The target is an ArsR family transcriptional regulator from Gammaproteobacteria.

Target sequence: MPMSIAPEKLFRLLSDSTRLRSVLLLRAEGRLCVCELTHALEVSQPKISRHLAQLRDAGLVTDERRGQWVHYRLADGLPDWVRRVIEAVGEGTGVPWKAAQQRLGGMPNRPSLS

Starting minibinder sequence: NSHLSKKAQRKLRKAKRREIKLGFKALLIAVTGKGFPIEEDKDDDSNDELRLMEIALEAIARIMGEVLRARAAQ

Folding the sequences together gives this model.
Amino acid sequence: MPMSIAPEKLFRLLSDSTRLRSVLLLRAEGRLCVCELTHALEVSQPKISRHLAQLRDAGLVTDERRGQWVHYRLADGLPDWVRRVIEAVGEGTGVPWKAAQQRLGGMPNRPSLS
Amino acid sequence: NSHLSKKAQRKLRKAKRREIKLGFKALLIAVTGKGFPIEEDKDDDSNDELRLMEIALEAIARIMGEVLRARAAQ
């Protein structure tokens, strides 16, 4: 059963641009590994790993080992208000995160596509 | 503005970033009566990243307002 997310935790998580962009990329792409997020967001792997751990510990994302890679995705069964927030942000952003998505599309040997 | 120095542009972005983060804290206080520490970081956010955070703040405020009104109607 996915954990409920307290409002204070969600507000803290989404007040950071790296965590916010990570969540939006996962929404758009389905699942991604750390290397893909590092590439797309141009943020160091230690920073991405820390942000993903915070998102996982709060119940916003889950991880799964697929072959050699750990992949992340948005958790199933998120509370309706949380899902509505993520959807509203994704629908309202237009351009600001598309550069990250473009970089991801140009990435060679993406683990998520294998 | 493109006529501003790089230092002035960074200062304006940092001020906007703080304003947005204070907005998240103010919204949480309004909803729960509690705040959270604002994470201090030394990194800059681009104007695009700041716009994204601003959109998130607006979306959360709208949706939490709807949730609270629905709960009051019960």

All structures and effects on binding described here were predicted by computation, and none was measured in an experiment.

## Design 1: position 45

With glutamate in place of Asp45, the binder ranked lower than the starting design. Both side chains hydrogen-bonded from a binder loop to target Ser17, and the longer glutamate also rested against it. The contacts did not explain the loss, and Asp45 stayed.

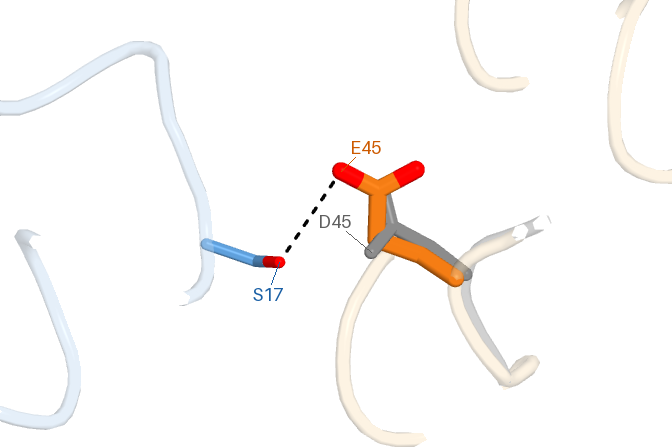
Glutamate (orange) in place of binder Asp45 (gray), with target Ser17 in blue. These views use one predicted model apiece and draw its polar contacts as dashes; only those that persist from model to model count as bonds in the text.

## Design 2: position 60

Serine in place of Ile60, in the binder's second helix, gave a predicted gain and was carried forward. Isoleucine had lain against target Phe11, Leu14 and Val85, whereas serine met only Phe11. Elsewhere, binder Met53 reached target Ser15, and binder Glu39 lost both its salt bridge to target Arg19 and its closeness to the like-charged Asp16. A small polar residue is an unusual fit for a hydrophobic patch, so the branched isoleucine may have been crowding it.

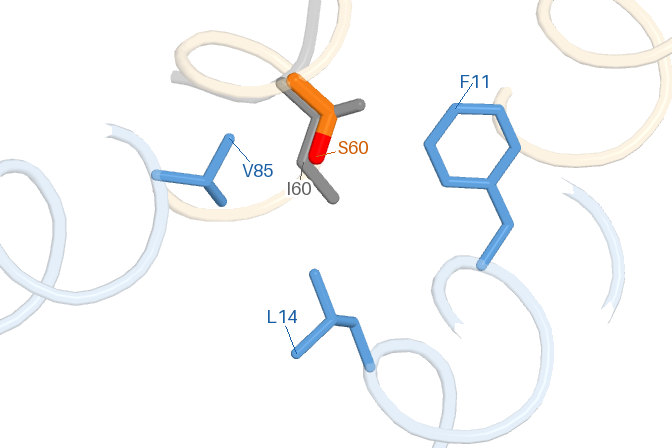
Serine in place of binder Ile60, beside target Phe11, Leu14 and Val85.

## Design 3: positions 24 and 49

Combining serine in place of Phe24 with alanine in place of Glu49 caused a large predicted loss, and the binder could no longer be placed reliably. Phe24, in its first helix, had covered target Phe11, Leu14 and Ser15. Glu49, in the second, had touched target Ser17 and formed a salt bridge with Arg21. Losing the ring, the charge or both could have been responsible, and neither edit was kept.

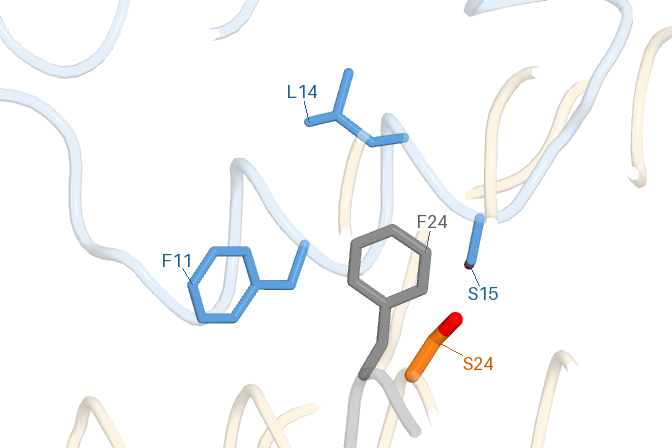
Serine in place of binder Phe24, overlaid on the earlier pose, with target Phe11, Leu14 and Ser15.

## Design 4: position 66

Tryptophan in place of Glu66 made a poorer predicted binder and was dropped. The glutamate had formed a salt bridge from the second helix to target Arg84, which the neutral ring only grazed. The lost charge pair probably outweighed a new contact between binder Leu52 and target Pro96, along with any relief from binder Arg62 moving away from target Arg84.

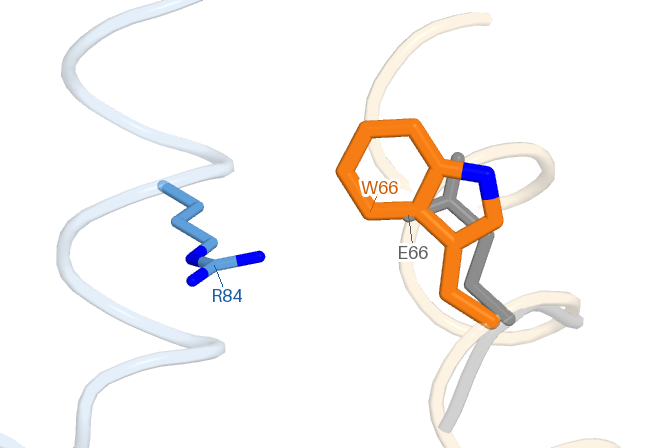
Tryptophan in place of binder Glu66, next to target Arg84.

## Design 5: position 71

Glutamate in place of Arg71 scored about level with the best design so far and was not adopted. Near the end of the second helix, the arginine had leaned on target Met3, while glutamate hardly reached it. That peripheral contact seemed to matter little.

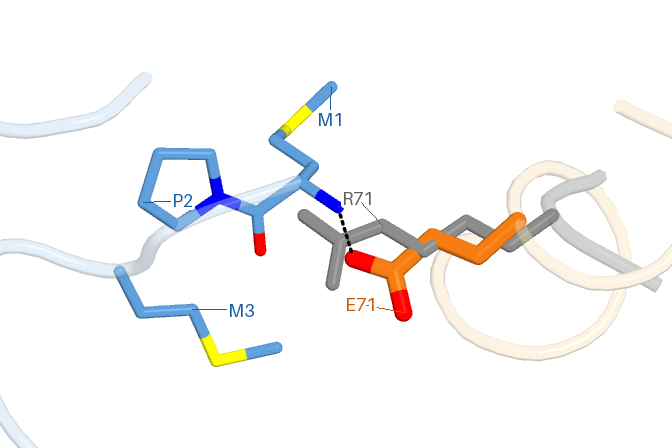
Glutamate in place of binder Arg71, near target Met1, Pro2 and Met3.

## Design 6: position 55

The ranking was essentially unchanged by alanine in place of Ile55, so isoleucine remained. Shortening this second-helix side chain removed most of its contact with target Val89, suggesting that the contact was dispensable.

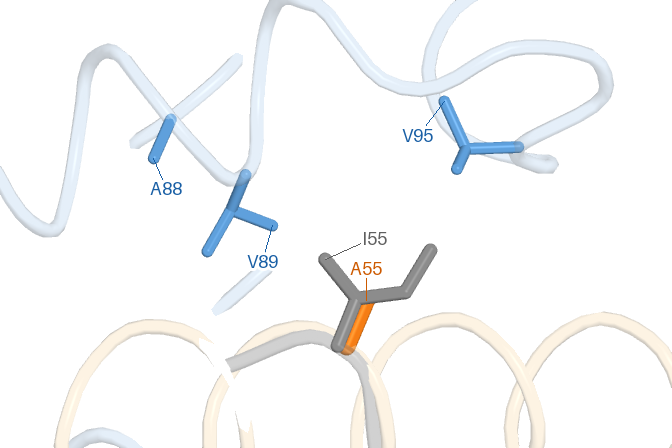
Alanine in place of binder Ile55, with target Ala88, Val89 and Val95.

## Design 7: position 24

Isoleucine in place of Phe24 scored far below the best design so far and was discarded. The prediction gave no dependable arrangement of the complex. Since this edit came alone and preserved hydrophobicity, the surface formed by target Phe11, Leu14 and Ser15 appeared to need the reach or flat shape of the aromatic ring.

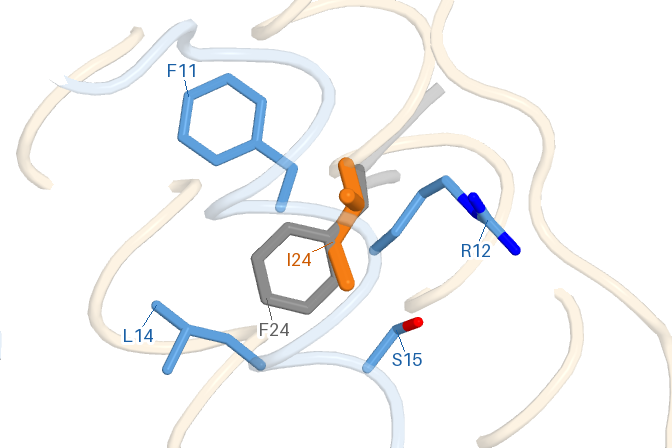
Isoleucine in place of binder Phe24, overlaid on the earlier pose, with target Phe11, Arg12, Leu14 and Ser15.

## Design 8: positions 36 and 45

A design with aspartate in place of Phe36 and valine in place of Asp45 ranked higher, and both loop edits were carried forward. Phe36 had rested on target Arg12, whereas the aspartate just brushed target Glu8. Valine gave up the hydrogen bond to target Ser17 and found no lasting partner.

Meanwhile, binder Lys21 met target Ser15, binder Glu39 regained its salt bridge to target Arg19 near Asp16, and binder Asp43 moved away from that same target aspartate. The loop may have settled into a better position, though neither edit could be credited separately.

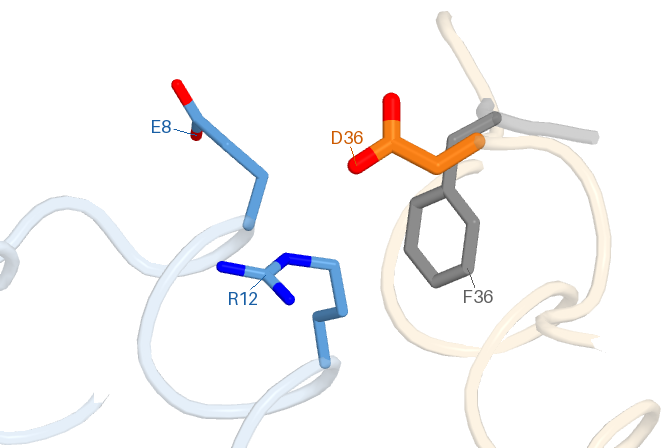
Aspartate in place of binder Phe36, with target Glu8 and Arg12.

## Design 9: positions 48 and 56

Phenylalanine in place of Asp48, together with tyrosine in place of Ala56, made a far poorer predicted binder. Its position on the target was uncertain, and both edits were dropped. Along the second helix, Asp48 had touched target Pro96, and Ala56 had sat against target Leu20 and Val89. A tyrosine might not fit where a methyl group had, although the edit at 48 could also have contributed.

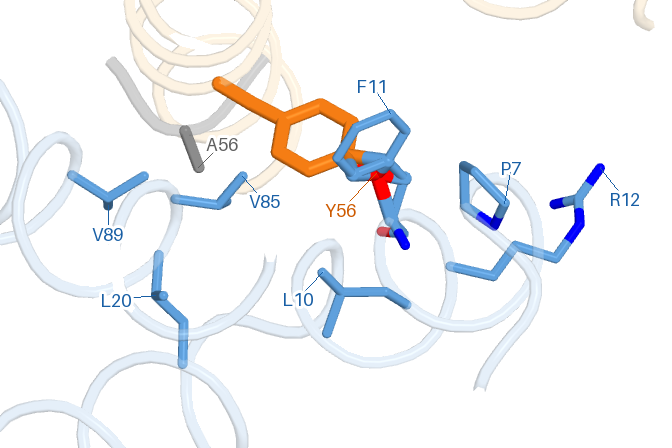
Tyrosine in place of binder Ala56, with target residues including Phe11, Leu20, Val85 and Val89.

## Design 10: positions 53 and 56

Tyrosines in place of both Met53 and Ala56 brought a large predicted loss and were not kept. Met53 had contacted target Ser17, a helical turn from where Ala56 met target Leu20 and Val89. With the tyrosines, no trustworthy binding geometry emerged. The edit shared with design 9 pointed to crowding at 56, but it was never tested alone.

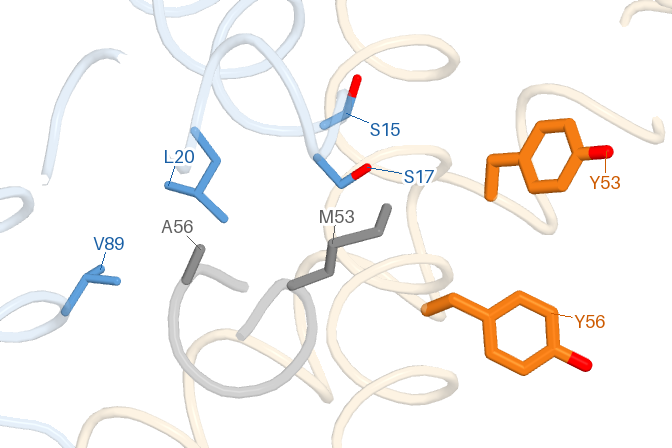
Tyrosines in place of binder Met53 and Ala56, overlaid on the earlier pose, with target Ser15, Ser17, Leu20 and Val89.

## Design 11: position 63

Glutamate in place of Ile63 ranked lower and was set aside. This second-helix position still touched target Trp81, Arg84 and Val85, and now formed a salt bridge with Arg84. Binder Asp36 also paired with target Arg12, but binder Lys21, Leu52 and Ala56 lost contact with target Ser15, Leu20 and Val89, respectively. The added salt bridges apparently could not offset the looser fit or the cost of putting a charge among hydrophobic groups.

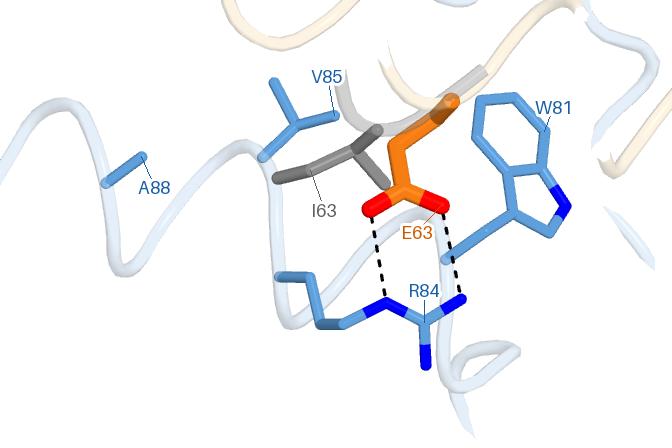
Glutamate in place of binder Ile63, beside target Trp81, Arg84, Val85 and Ala88.

## Design 12: position 39

With arginine in place of Glu39, the binder scored far below the best design so far, so glutamate stayed. Its salt bridge from the loop to target Arg19 disappeared in the variant, where arginine made no consistent contact. Binder Ala56 also parted from target Val89, while binder Pro37 gained a backbone hydrogen bond to target Arg12. A positive charge probably sat poorly near the target's arginines.

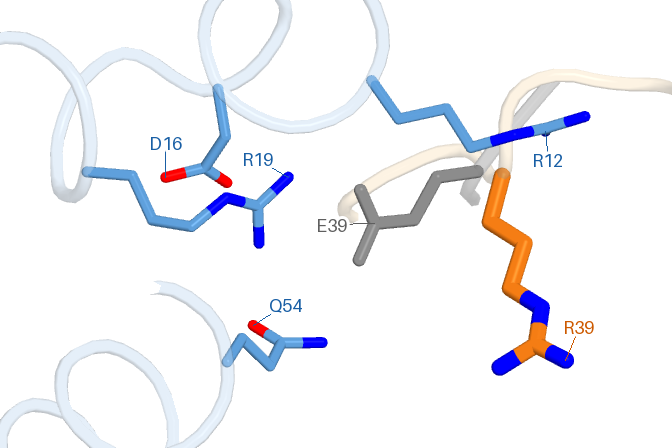
Arginine in place of binder Glu39, with target Arg12, Asp16, Arg19 and Gln54.

## Design 13: position 39

Threonine in place of Glu39 gave a predicted loss and was also dropped. The short, neutral side chain had no stable target partner, and binder Glu49 fitted less closely against target Arg21. Taken with design 12, this suggested that the salt bridge to target Arg19 was worth having despite nearby Asp16, and that reversing the charge cost more than removing it.

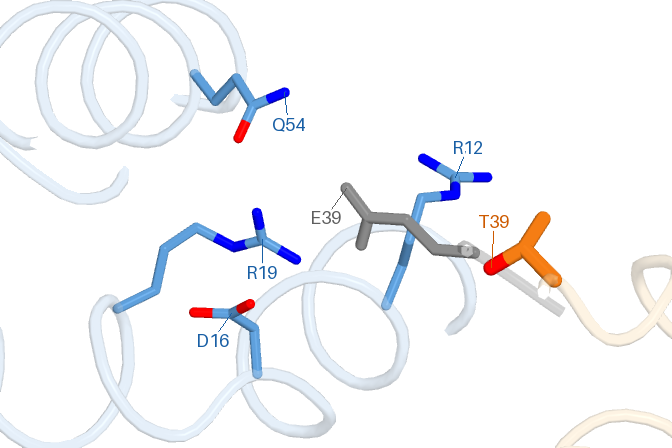
Threonine in place of binder Glu39, with target Arg12, Asp16, Arg19 and Gln54.

## Design 14: position 55

Tryptophan in place of Ile55 produced no clear predicted gain or loss and was not retained. It kept the contact with target Val89, extended to Gly92 and hydrogen-bonded to the backbone of Ala88 and Val89. Binder Ala59 gained contacts nearby, while binder Ile63 traded target Trp81 for Ala88. With alanine also neutral at 55, the position seemed tolerant of very different sizes.

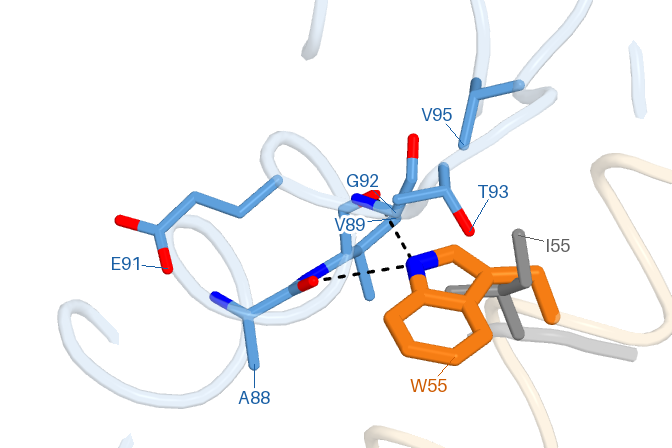
Tryptophan in place of binder Ile55, with target residues including Ala88, Val89 and Gly92.

## Design 15: position 28

Alanine in place of Leu28 made a better predicted binder and was carried forward. From the first helix, leucine had touched target Pro7, Glu8 and Phe11, and alanine retained only Glu8. However, binder Thr32 now met target Pro7, and binder Lys34 formed a salt bridge with target Glu8. Removing bulk may have let the helix end and adjoining loop draw closer.

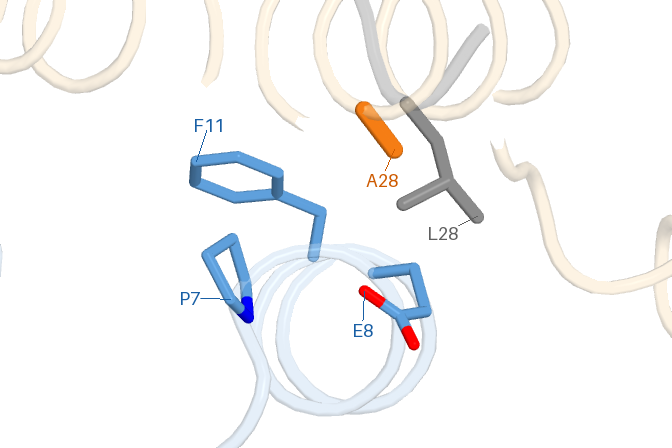
Alanine in place of binder Leu28, beside target Pro7, Glu8 and Phe11.

## Design 16: position 32

Valine in place of Thr32 ranked about the same as the best design so far, and threonine stayed. These similarly shaped side chains both lay against target Pro7 from the first helix, so the hydroxyl seemed unimportant. Binder Leu52 also reached target Trp97, while binder Asp36 approached the like charge of target Glu8.

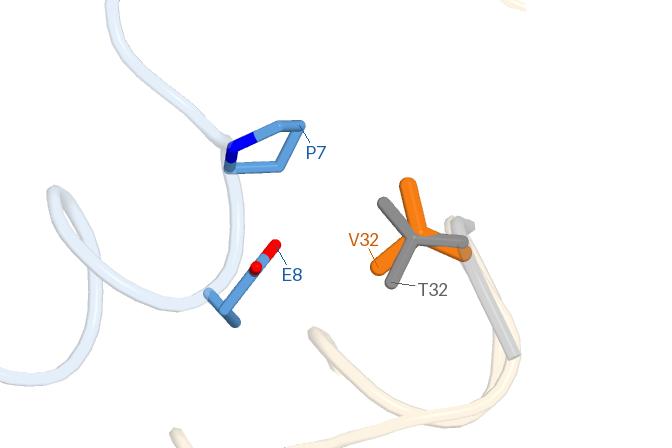
Valine in place of binder Thr32, near target Pro7 and Glu8.

## Design 17: positions 27 and 49

Pairing valine in place of Leu27 with lysine in place of Glu49 led to a large predicted loss, with no well-defined complex. Neither edit was kept. Leu27, in the first helix, had touched target Phe11, while Glu49 had made a hydrogen bond to target Ser17 and a salt bridge with Arg21. Lysine might have been repelled by that arginine, and valine might have fallen short of Phe11, but the effects could not be separated.

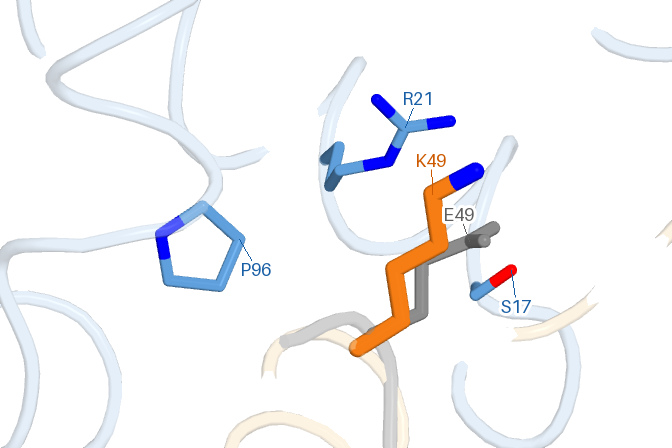
Lysine in place of binder Glu49, with target Ser17, Arg21 and Pro96.

## What the predictions favored

Design 15 was the best overall and ranked far higher than the start. It carried Ala28, Asp36, Val45 and Ser60, and its interface was predicted with confidence.

Final sequence: NSHLSKKAQRKLRKAKRREIKLGFKALAIAVTGKGDPIEEDKDDVSNDELRLMEIALEASARIMGEVLRARAAQ

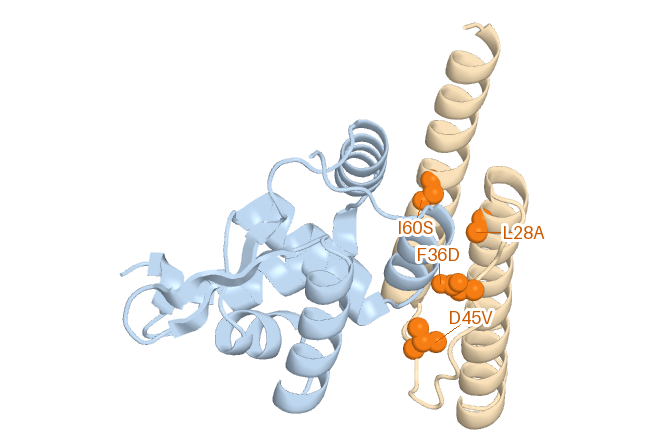
The final complex, with the target pale blue, the binder pale orange and side chains that differ from the start as orange spheres.

The predictions favored hydrophobic cover around target Phe11, supplied by binder Phe24, Leu27 and Met64. The evidence was strongest for the aromatic ring at 24, which isoleucine could not replace. Binder position 63, facing target Arg84 and Val85, preferred isoleucine to glutamate. Small residues ranked higher at binder positions 28 and 60, and alanine looked the safer choice at 56, although that evidence came from paired edits.

Around this core, the predictions favored acidic side chains facing the target's arginines: Glu39 at Arg12 and Arg19, Glu66 at Arg84, and probably Glu49 at Arg21, though it was never edited alone. Binder Asp36 also paired with target Arg12 in the final complex. Binder positions 32, 55 and 71 tolerated the substitutions tried. The changes to avoid, on these predictions, were removing the ring at 24, neutralizing or reversing those glutamates, and adding bulk where the helices approached the target closely.